Engineering a nanobody against the ribosomal silencing factor RsfS

A protein surface that mixes aromatic rings and leucines with charged groups and exposed backbone poses a chemical problem: a binder must cover the greasy parts without leaving polar atoms stripped of water and unpaired. This site on bacterial ribosomal silencing factor RsfS was such a surface. All structures and binding outcomes described here were computed by a predictive model, not measured.

Target sequence: MNLTLRDTLAVIAEAVSDKKGTEPVFLDLRGVVDYLDVICITSGETSLQNRAVADRVVERLKNCDIIPLSLQGYEDGSWILLDYGAFVVHVMLPELRSFYRLEELWSEGRLITV

Starting nanobody: QVQLVESGGGLVQAGGSLRLSCAASGSLAGLLAMGWYRQAPGKQRELVAAINNGGTTKYADSVKGRFTISRDNAKNTVYLQMNSLKPGDTAVYYCNLEKLPGGRLASYWGQGTQVTVSS

Backbone model:
């Protein structure tokens, strides 16, 4: 991997935008927890759009030789998690995102402007 | 590493009530929510009710006003009070627990308890 963290998040943000994903949030957890560097949370309005957002993220990062360790929830599509080890990407329907309030779980994280 | 034990299902006449319980054991670090889903034969599993870690609840439209979800944090147990039961409520009811250990989703399901509402 030759990209900086900032460059990697920019690739993710562009991929999300390409498929009309909304409200992307990037939280820097370095120095807050020891299990992740960054969490990205974004939304699509349907399961189909969530899958399209996830597909685009995977495609664009693959072009940079960055491959996910695993995916969860892809077939259902309401909450897709892309696990890249050092960072994770959550793609959630807005209702689920609002209900689960993931940002509150990591409220001590620093918001990254991408 | 989470186990969910449901109880309280059974046969009840239309208009009757049942109370389902689901006790969670194991590691609950990162708990997001607990809830109930149901599945009738030939249908997809659907959300009935959920309660998040902060106590906010949500319900399927078909059960609003009739069902109430609650949680006893000390016992790690969630309850579904089902009133004014209808034959259309007949299904297997599954307890669900969602948690985010290490930032990754872990979802756990109980074995299900049958609820049958006769007319």
């Amino acid at each position: 991997m030759n990209l900086t963290l900032r460059d990697t998040l920019a690739v993710i943000a562009e991929a999300v935008s390409d498929k009309k994903g909304t409200e992307p949030v990037f939280l820097d957890l370095r120095g807050v927890v020891d299990y992740l560097d960054v969490i990205c949370i974004t939304s699509g309005e349907t399961s189909l759009q969530n899958r399209a957002v996830a597909d685009r993220v995977v495609e664009r990062l693959k072009n940079c030789d960055i491959i996910p360790l695993s995916l969860q929830g892809y077939e259902d599509g309401s909450w897709i998690l892309l696990d890249y080890g050092a960072f994770v990407v959550h793609v959630m329907l807005p209702e689920l995102r609002s209900f689960y309030r993931l940002e509150e779980l990591w409220s001590e994280g620093r918001l990254i402007t991408v | 590493q989470v186990q969910l034990v449901e109880s309280g299902g059974g046969l009840v006449q239309a208009g009757g009530s049942l109370r389902l319980s689901c006790a969670a054991s194991g590691s609950l670090a990162g708990l997001l929510a607990m809830g109930w889903y149901r599945q009738a034969p030939g249908k997809q599993r659907e959300l009935v009710a959920a309660i998040n870690n902060g106590g906010t609840t949500k319900y399927a439209d078909s059960v609003k006003g009739r069902f109430t979800i609650s949680r006893d944090n000390a016992k790690n147990t969630v309850y579904l009070q089902m009133n004014s039961l209808k034959p259309g409520d007949t299904a297997v009811y599954y307890c669900n627990l969602e948690k985010l250990p290490g930032g990754r989703l872990a979802s756990y399901w109980g074995q299900g308890t049958q609820v049958t509402v006769s007319s």

Residues are numbered sequentially along each chain, not by an antibody scheme. Initially, Leu32 and Ala33 in the binder's CDR1 loop lay against target Tyr100 and its neighbours, while CDR2 residues Ala50, Asn52 and Lys58 surrounded target Phe99. CDR3 reached across target Trp79 and His90 to Asp83. Each step mutated the parent, meaning the best design so far, and only an improvement replaced it.

1. Ala50Tyr was predicted to bind worse than the starting design. The alanine methyl had rested on target Phe99, and with tyrosine the model could not place the binder reliably. There was probably too little room for a ring.

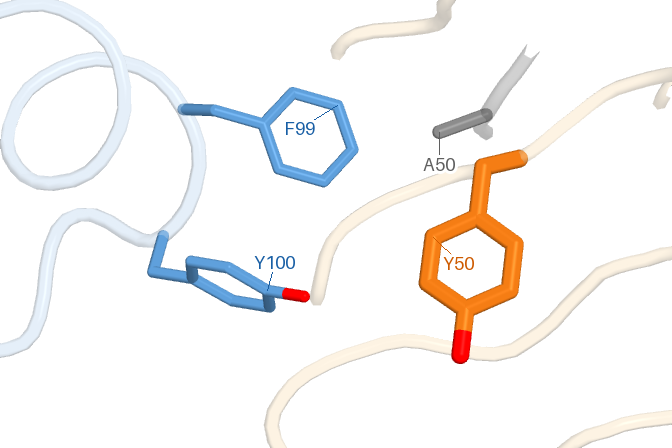
Ala50Tyr beside target Phe99 and Tyr100, with the old side chain in gray, the new one in orange and target residues in blue. Each close-up shows one of several predicted models, with close polar atoms joined by dashes; some don't hold up in repeat predictions, and the text doesn't count them.

2. Asn52Trp made binding far less likely, by the model. Asparagine had both touched target Phe99 and hydrogen-bonded to its backbone, whereas the variant had no dependable pose. The bulky indole presumably could not reproduce that close polar fit.

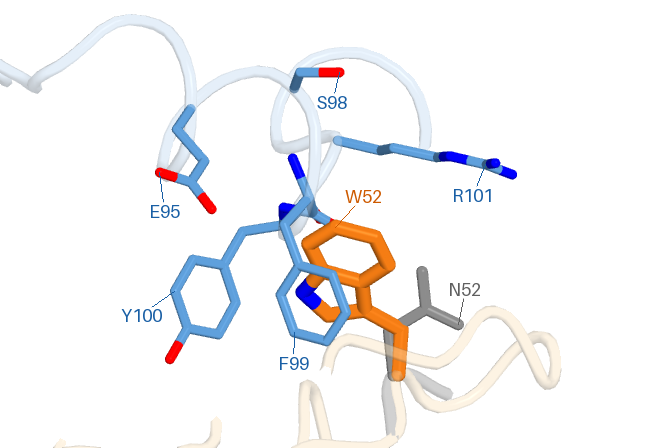
Asn52Trp, laid onto the parent's pose, near target Ser98, Phe99 and Tyr100.

3. Lys58Ser left predicted binding about the same. Serine met target Phe99 as lysine had, suggesting that neither length nor charge mattered much here. The parent kept lysine.

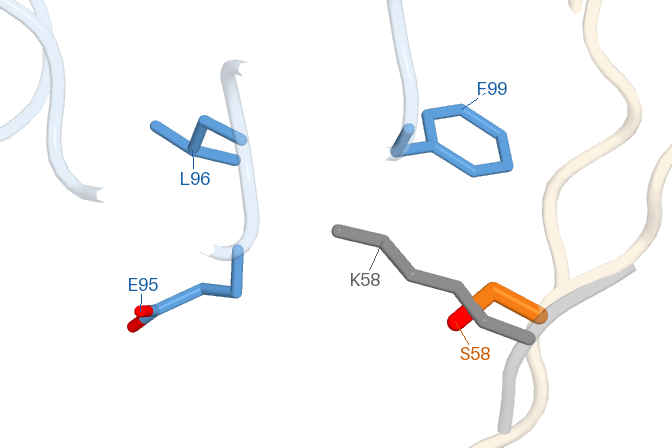
Lys58Ser with target Glu95, Leu96 and Phe99.

4. With Leu105Gln, the nanobody was predicted to bind better. Glutamine preserved the backbone hydrogen bond to target Gln72 and the packing on target Trp79, and added a hydrogen bond to the Trp79 backbone. Binder Arg104 also gained contact with target Leu81. The amide apparently satisfied a polar group that leucine could not, and this variant became the parent.

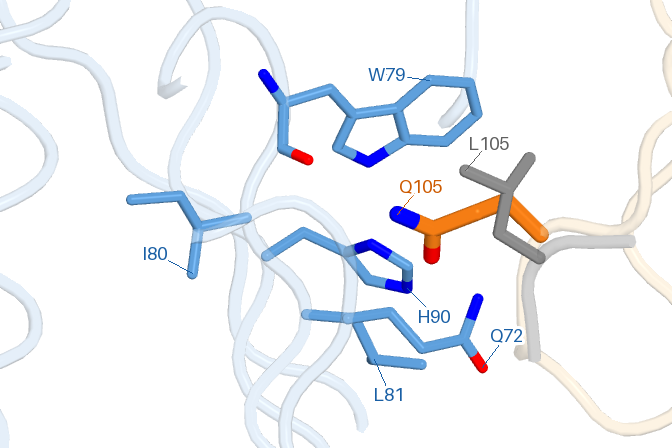
Leu105Gln among target Gln72, Trp79 and Leu81.

5. Glu98Arg lowered the modelled likelihood of binding. Arginine stayed against target Tyr100 and formed a hydrogen bond to it, but binder Gln105 lost its backbone bond to target Gln72. The longer, oppositely charged side chain may have shifted the loop, so that a local gain carried a cost elsewhere.

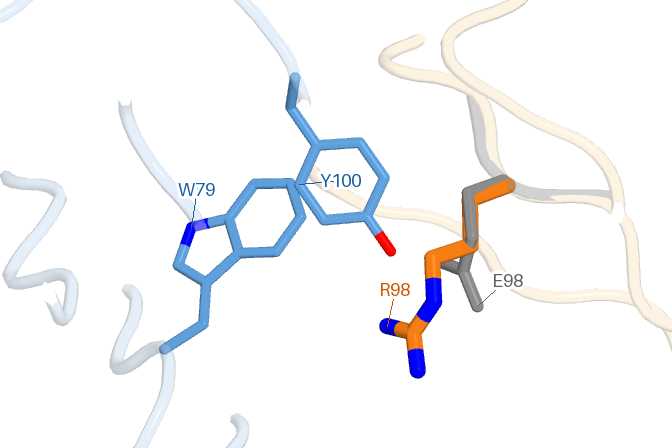
Glu98Arg beside target Trp79 and Tyr100.

6. Leu32Pro/Leu100Val was predicted to bind far worse. Between them, the leucines had covered target Trp79, Tyr100, Leu102, Leu105 and Trp106, and the double mutant could not be positioned with confidence. Proline restricts the backbone and valine shortens the reach, but their effects could not be separated.

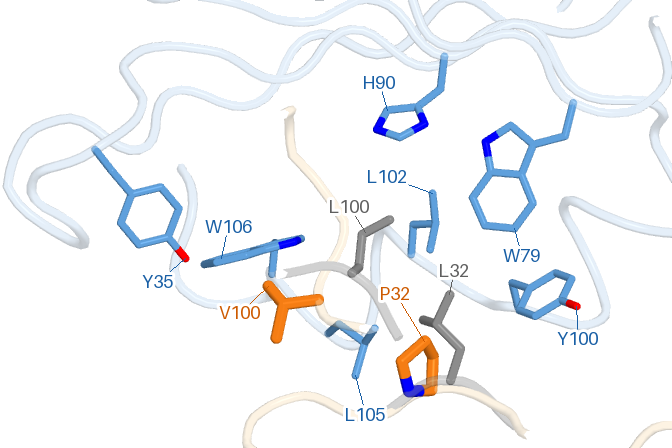
Leu32Pro/Leu100Val with target Trp79, Tyr100, Leu102, Leu105 and Trp106.

7. The Thr56Tyr variant was far less likely to bind, by the model. Threonine had only grazed target Phe99, yet tyrosine left no reliable pose. That slight original contact did not explain so large a loss.

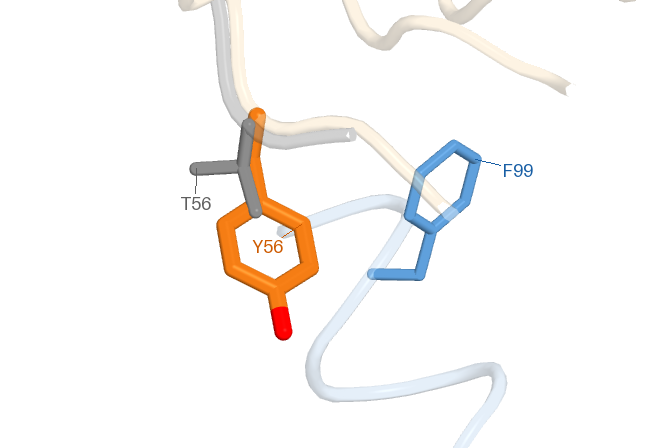
Thr56Tyr near target Phe99.

8. Gly103Arg was predicted to bind better and was carried forward. Glycine had offered a backbone hydrogen bond to target His90. Arginine instead formed a salt bridge with target Asp83, bonded to the backbone of target Tyr35, and lay along target Leu36, Gly85 and Val88. Its hydrocarbon stem and charged tip plausibly suited this greasy patch with its acidic residue. In exchange, binder Arg104 ceased packing against target Leu81 and Asp83, and binder Leu32 against target Leu105.

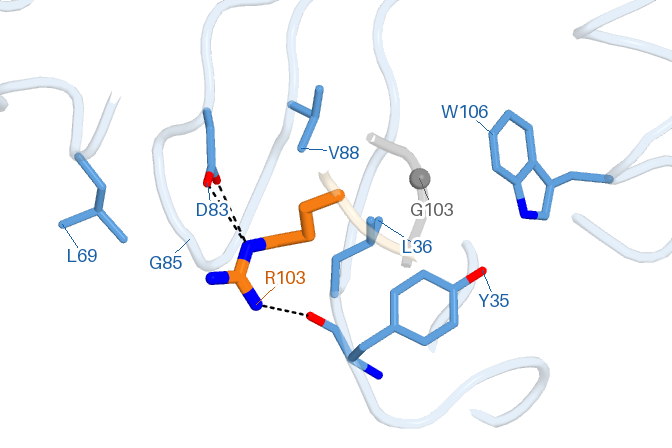
Gly103Arg among target Tyr35, Leu36, Asp83, Gly85 and Val88.

9. For Leu100Gln/Gly102Arg, predicted binding was far worse. Leucine's packing against target His90 and Trp106 gave way to a hydrogen bond with His90, while the new arginine leaned on target Tyr35, which glycine had scarcely reached. Lost hydrophobic contact was a plausible cause, although this step alone could not assign the blame.

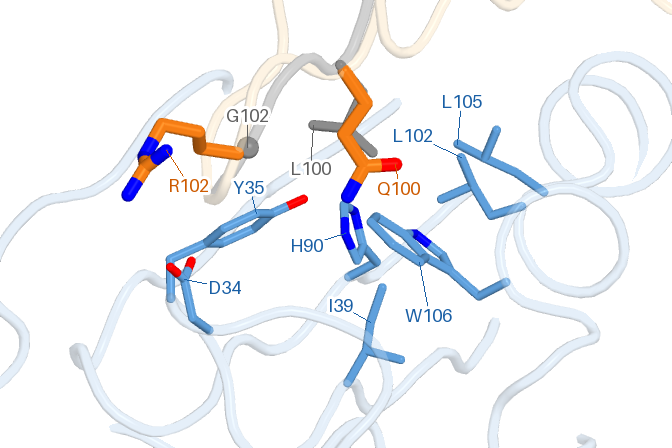
Leu100Gln/Gly102Arg with target Tyr35, His90 and Trp106.

10. Leu100Tyr was less likely to bind, by the model. Tyrosine retained contact with target His90 and Trp106, hydrogen-bonded to the histidine, and reached target Leu102 and Leu105. However, binder Arg103 lost its packing on target Asp83. Fitting the larger ring may have disturbed the rest of the loop.

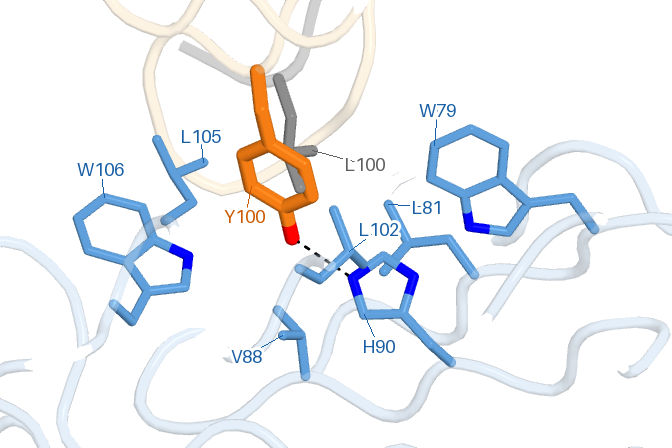
Leu100Tyr among target His90, Leu102, Leu105 and Trp106.

11. Pro101Val/Gly102Arg was predicted to bind better, and both mutations entered the parent. Proline and glycine had each only brushed target Tyr35. Valine made no consistent target contact, but arginine settled against that tyrosine, and binder Gln105 again showed its bond to the backbone of target Trp79. Either the new packing or release of the proline's backbone constraint could have helped. Since Gly102Arg was tolerated here, Leu100Gln became the likelier culprit in step 9.

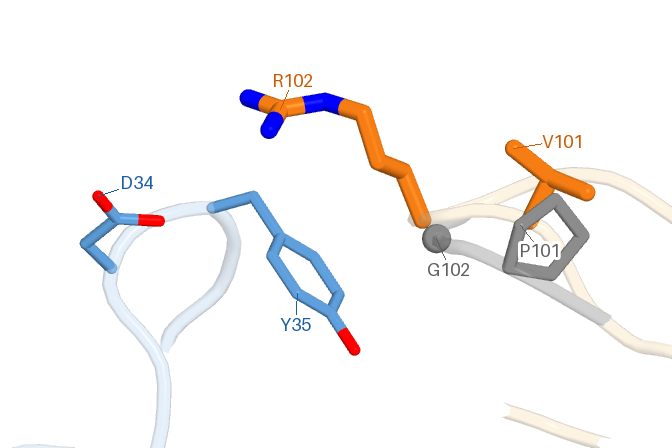
Pro101Val/Gly102Arg beside target Asp34 and Tyr35.

12. Arg103Ala worsened predicted binding. Alanine touched target Leu36, Ile39 and Trp106 and made a backbone bond to target His90, while binder Leu32 regained target Leu105. These contacts apparently did not repay the loss of the salt bridge to target Asp83 and the bond to target Tyr35.

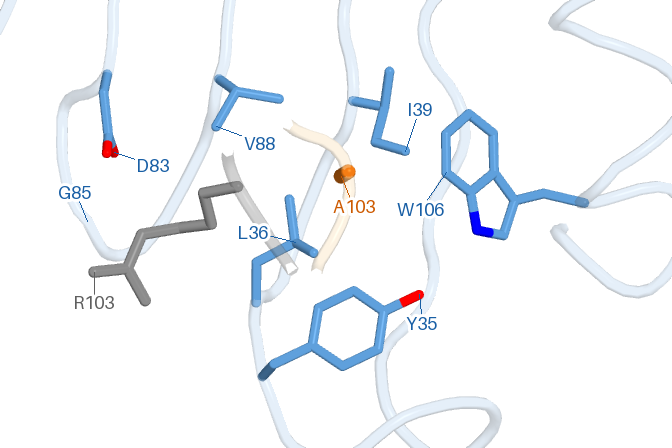
Arg103Ala with target Leu36, Ile39, Asp83 and Trp106.

13. By the model, Leu100Asp made binding far less likely. In this parent, leucine nestled against target Trp79, Leu102 and Trp106, whereas aspartate only hydrogen-bonded to Trp106. Removing a carboxylate from water is costly, and these nonpolar surroundings probably offered little compensation.

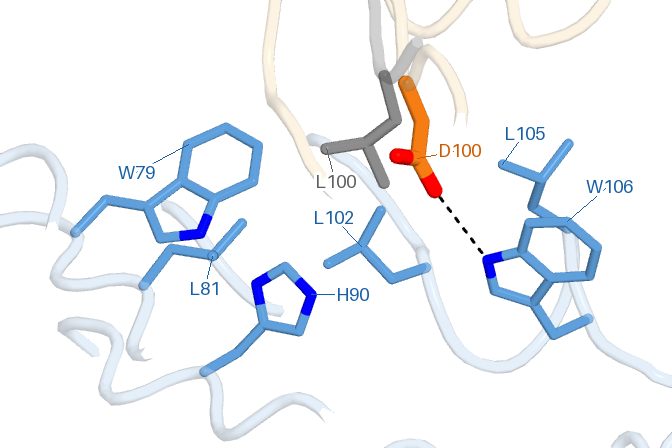
Leu100Asp among target Trp79, Leu102 and Trp106.

14. The reversion Arg103Gly was predicted to bind about as well as the parent, which kept arginine. The salt bridge disappeared, but the backbone bond to target His90 returned, and binder Leu32, Ala33 and Arg104 picked up target Leu105, Phe99 and Leu81, respectively. Flexible glycine may have allowed an alternative fit less accessible to alanine. Arginine's advantage in step 8 thus seemed to depend on the surrounding loop.

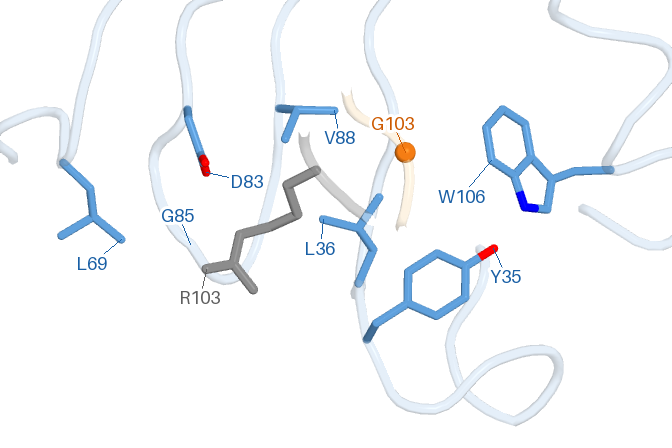
Arg103Gly with target Tyr35, Leu36, Asp83 and Val88.

15. Arg102Lys made little difference to predicted binding and was not adopted. Lysine lay against target Tyr35 as arginine had, consistent with either long, cationic side chain suiting the aromatic ring.

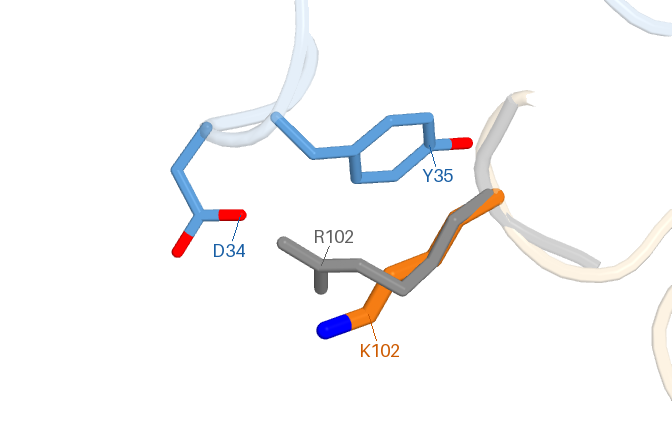
Arg102Lys beside target Asp34 and Tyr35.

16. Thr56Val/Arg103Ala was predicted to bind worse. Valine, like threonine, hardly met target Phe99. Alanine gave up arginine's network around target Asp83 and only skimmed target Leu81 and Val88. Arg103Ala alone had fared similarly, so there was no clear sign of an effect from valine.

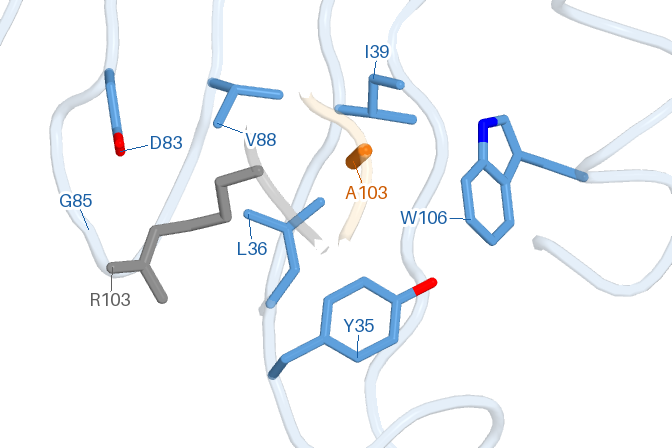
The Arg103Ala mutation of this pair, with target Tyr35, Leu36, Asp83 and Val88.

17. Leu100His reduced the likelihood of binding in the model. Histidine held on to target Trp106 but lost target Trp79 and Leu102. Its flat, polar ring seemed a poorer match for this patch than branched, nonpolar leucine.

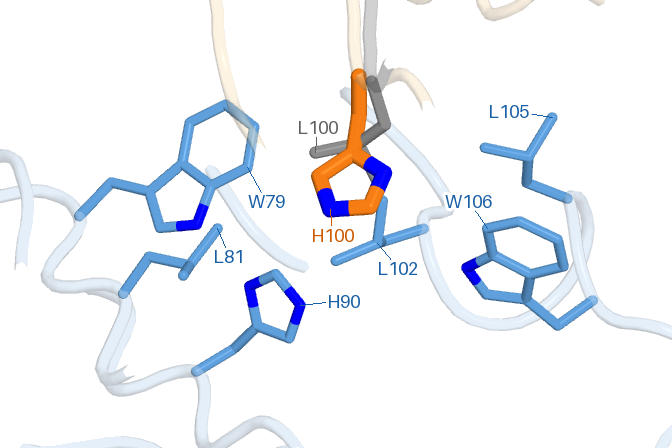
Leu100His among target Trp79, His90, Leu102 and Trp106.

18. With Arg103Phe, the nanobody was predicted to bind worse. Phenylalanine contacted target Tyr35 and Leu36, and its backbone bonded to target His90. Binder Arg104 took over the salt bridge to target Asp83 and reached target Leu81, while binder Gln105 lost packing on target Gln72. The rigid ring may have imposed a less favorable loop arrangement, even with the acid paired.

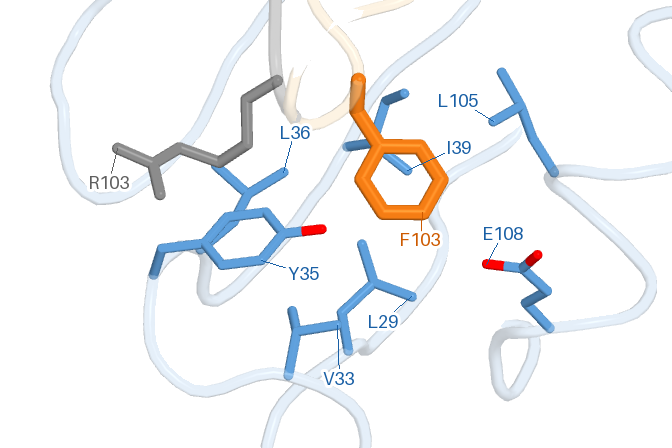
Arg103Phe, with the parent laid onto the new pose, near target Tyr35, Leu36 and Ile39.

19. Arg102Ile was less likely to bind, by the model. Isoleucine still touched target Tyr35. Binder Arg103 lost target Val88 but gained hydrogen bonds with target Gln72 and Gly85, and binder Ala33 met target Phe99. These contacts did not readily explain the decline, though comparison with lysine suggested a role for positive charge near target Tyr35 and Asp34.

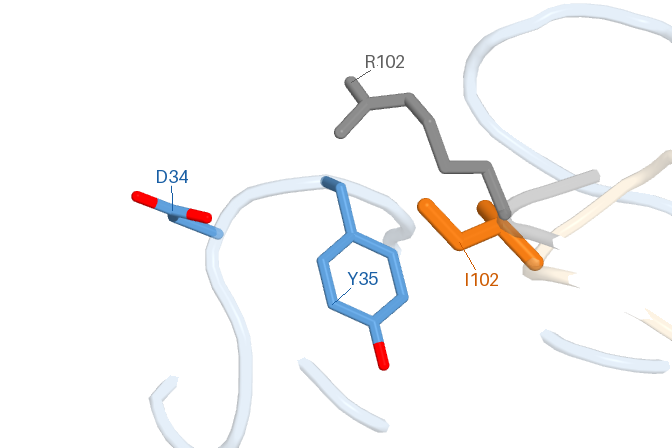
Arg102Ile beside target Asp34 and Tyr35.

The best design was the parent established in step 11. It carried Pro101Val/Gly102Arg/Gly103Arg/Leu105Gln, all in CDR3, and was predicted to bind far better than the starting nanobody, with a confidently modelled interface.

Final nanobody: QVQLVESGGGLVQAGGSLRLSCAASGSLAGLLAMGWYRQAPGKQRELVAAINNGGTTKYADSVKGRFTISRDNAKNTVYLQMNSLKPGDTAVYYCNLEKLVRRRQASYWGQGTQVTVSS

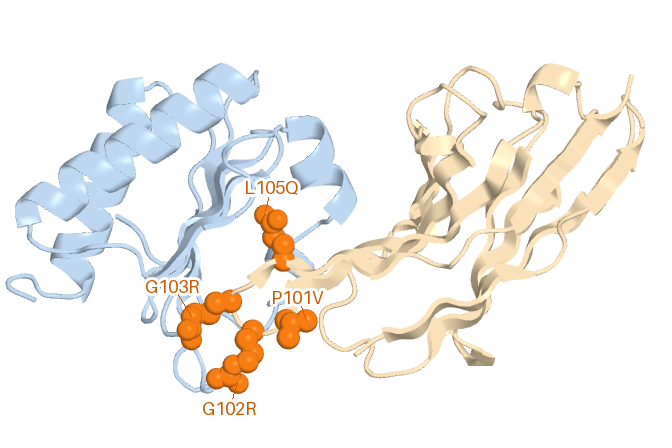
The whole final complex, with the target in pale blue, the binder in pale orange and side chains that differ from the start as orange spheres.

The predictions favored a binder with a closely fitted hydrophobic centre. At binder position 100, leucine against target Trp79, Leu102 and Trp106 outperformed every replacement tried, with binder Leu32 nearby covering target Trp79 and Tyr100. Around target Phe99, they favored the binder's small Ala50 and hydrogen-bonding Asn52, while position 58 accepted serine as well as lysine.

Around that centre, the predictions favored long polar side chains on the binder: Gln105 to reach the backbone of target Trp79, arginine or lysine at 102 against target Tyr35, and Arg103 to pair with target Asp83, although glycine served about equally there in the final loop. The binder changes they disfavored were large aromatics at 50, 52 and 56, arginine at 98, isoleucine at 102, alanine or phenylalanine at 103, and polar or charged groups at 100, even when these offered a new hydrogen bond.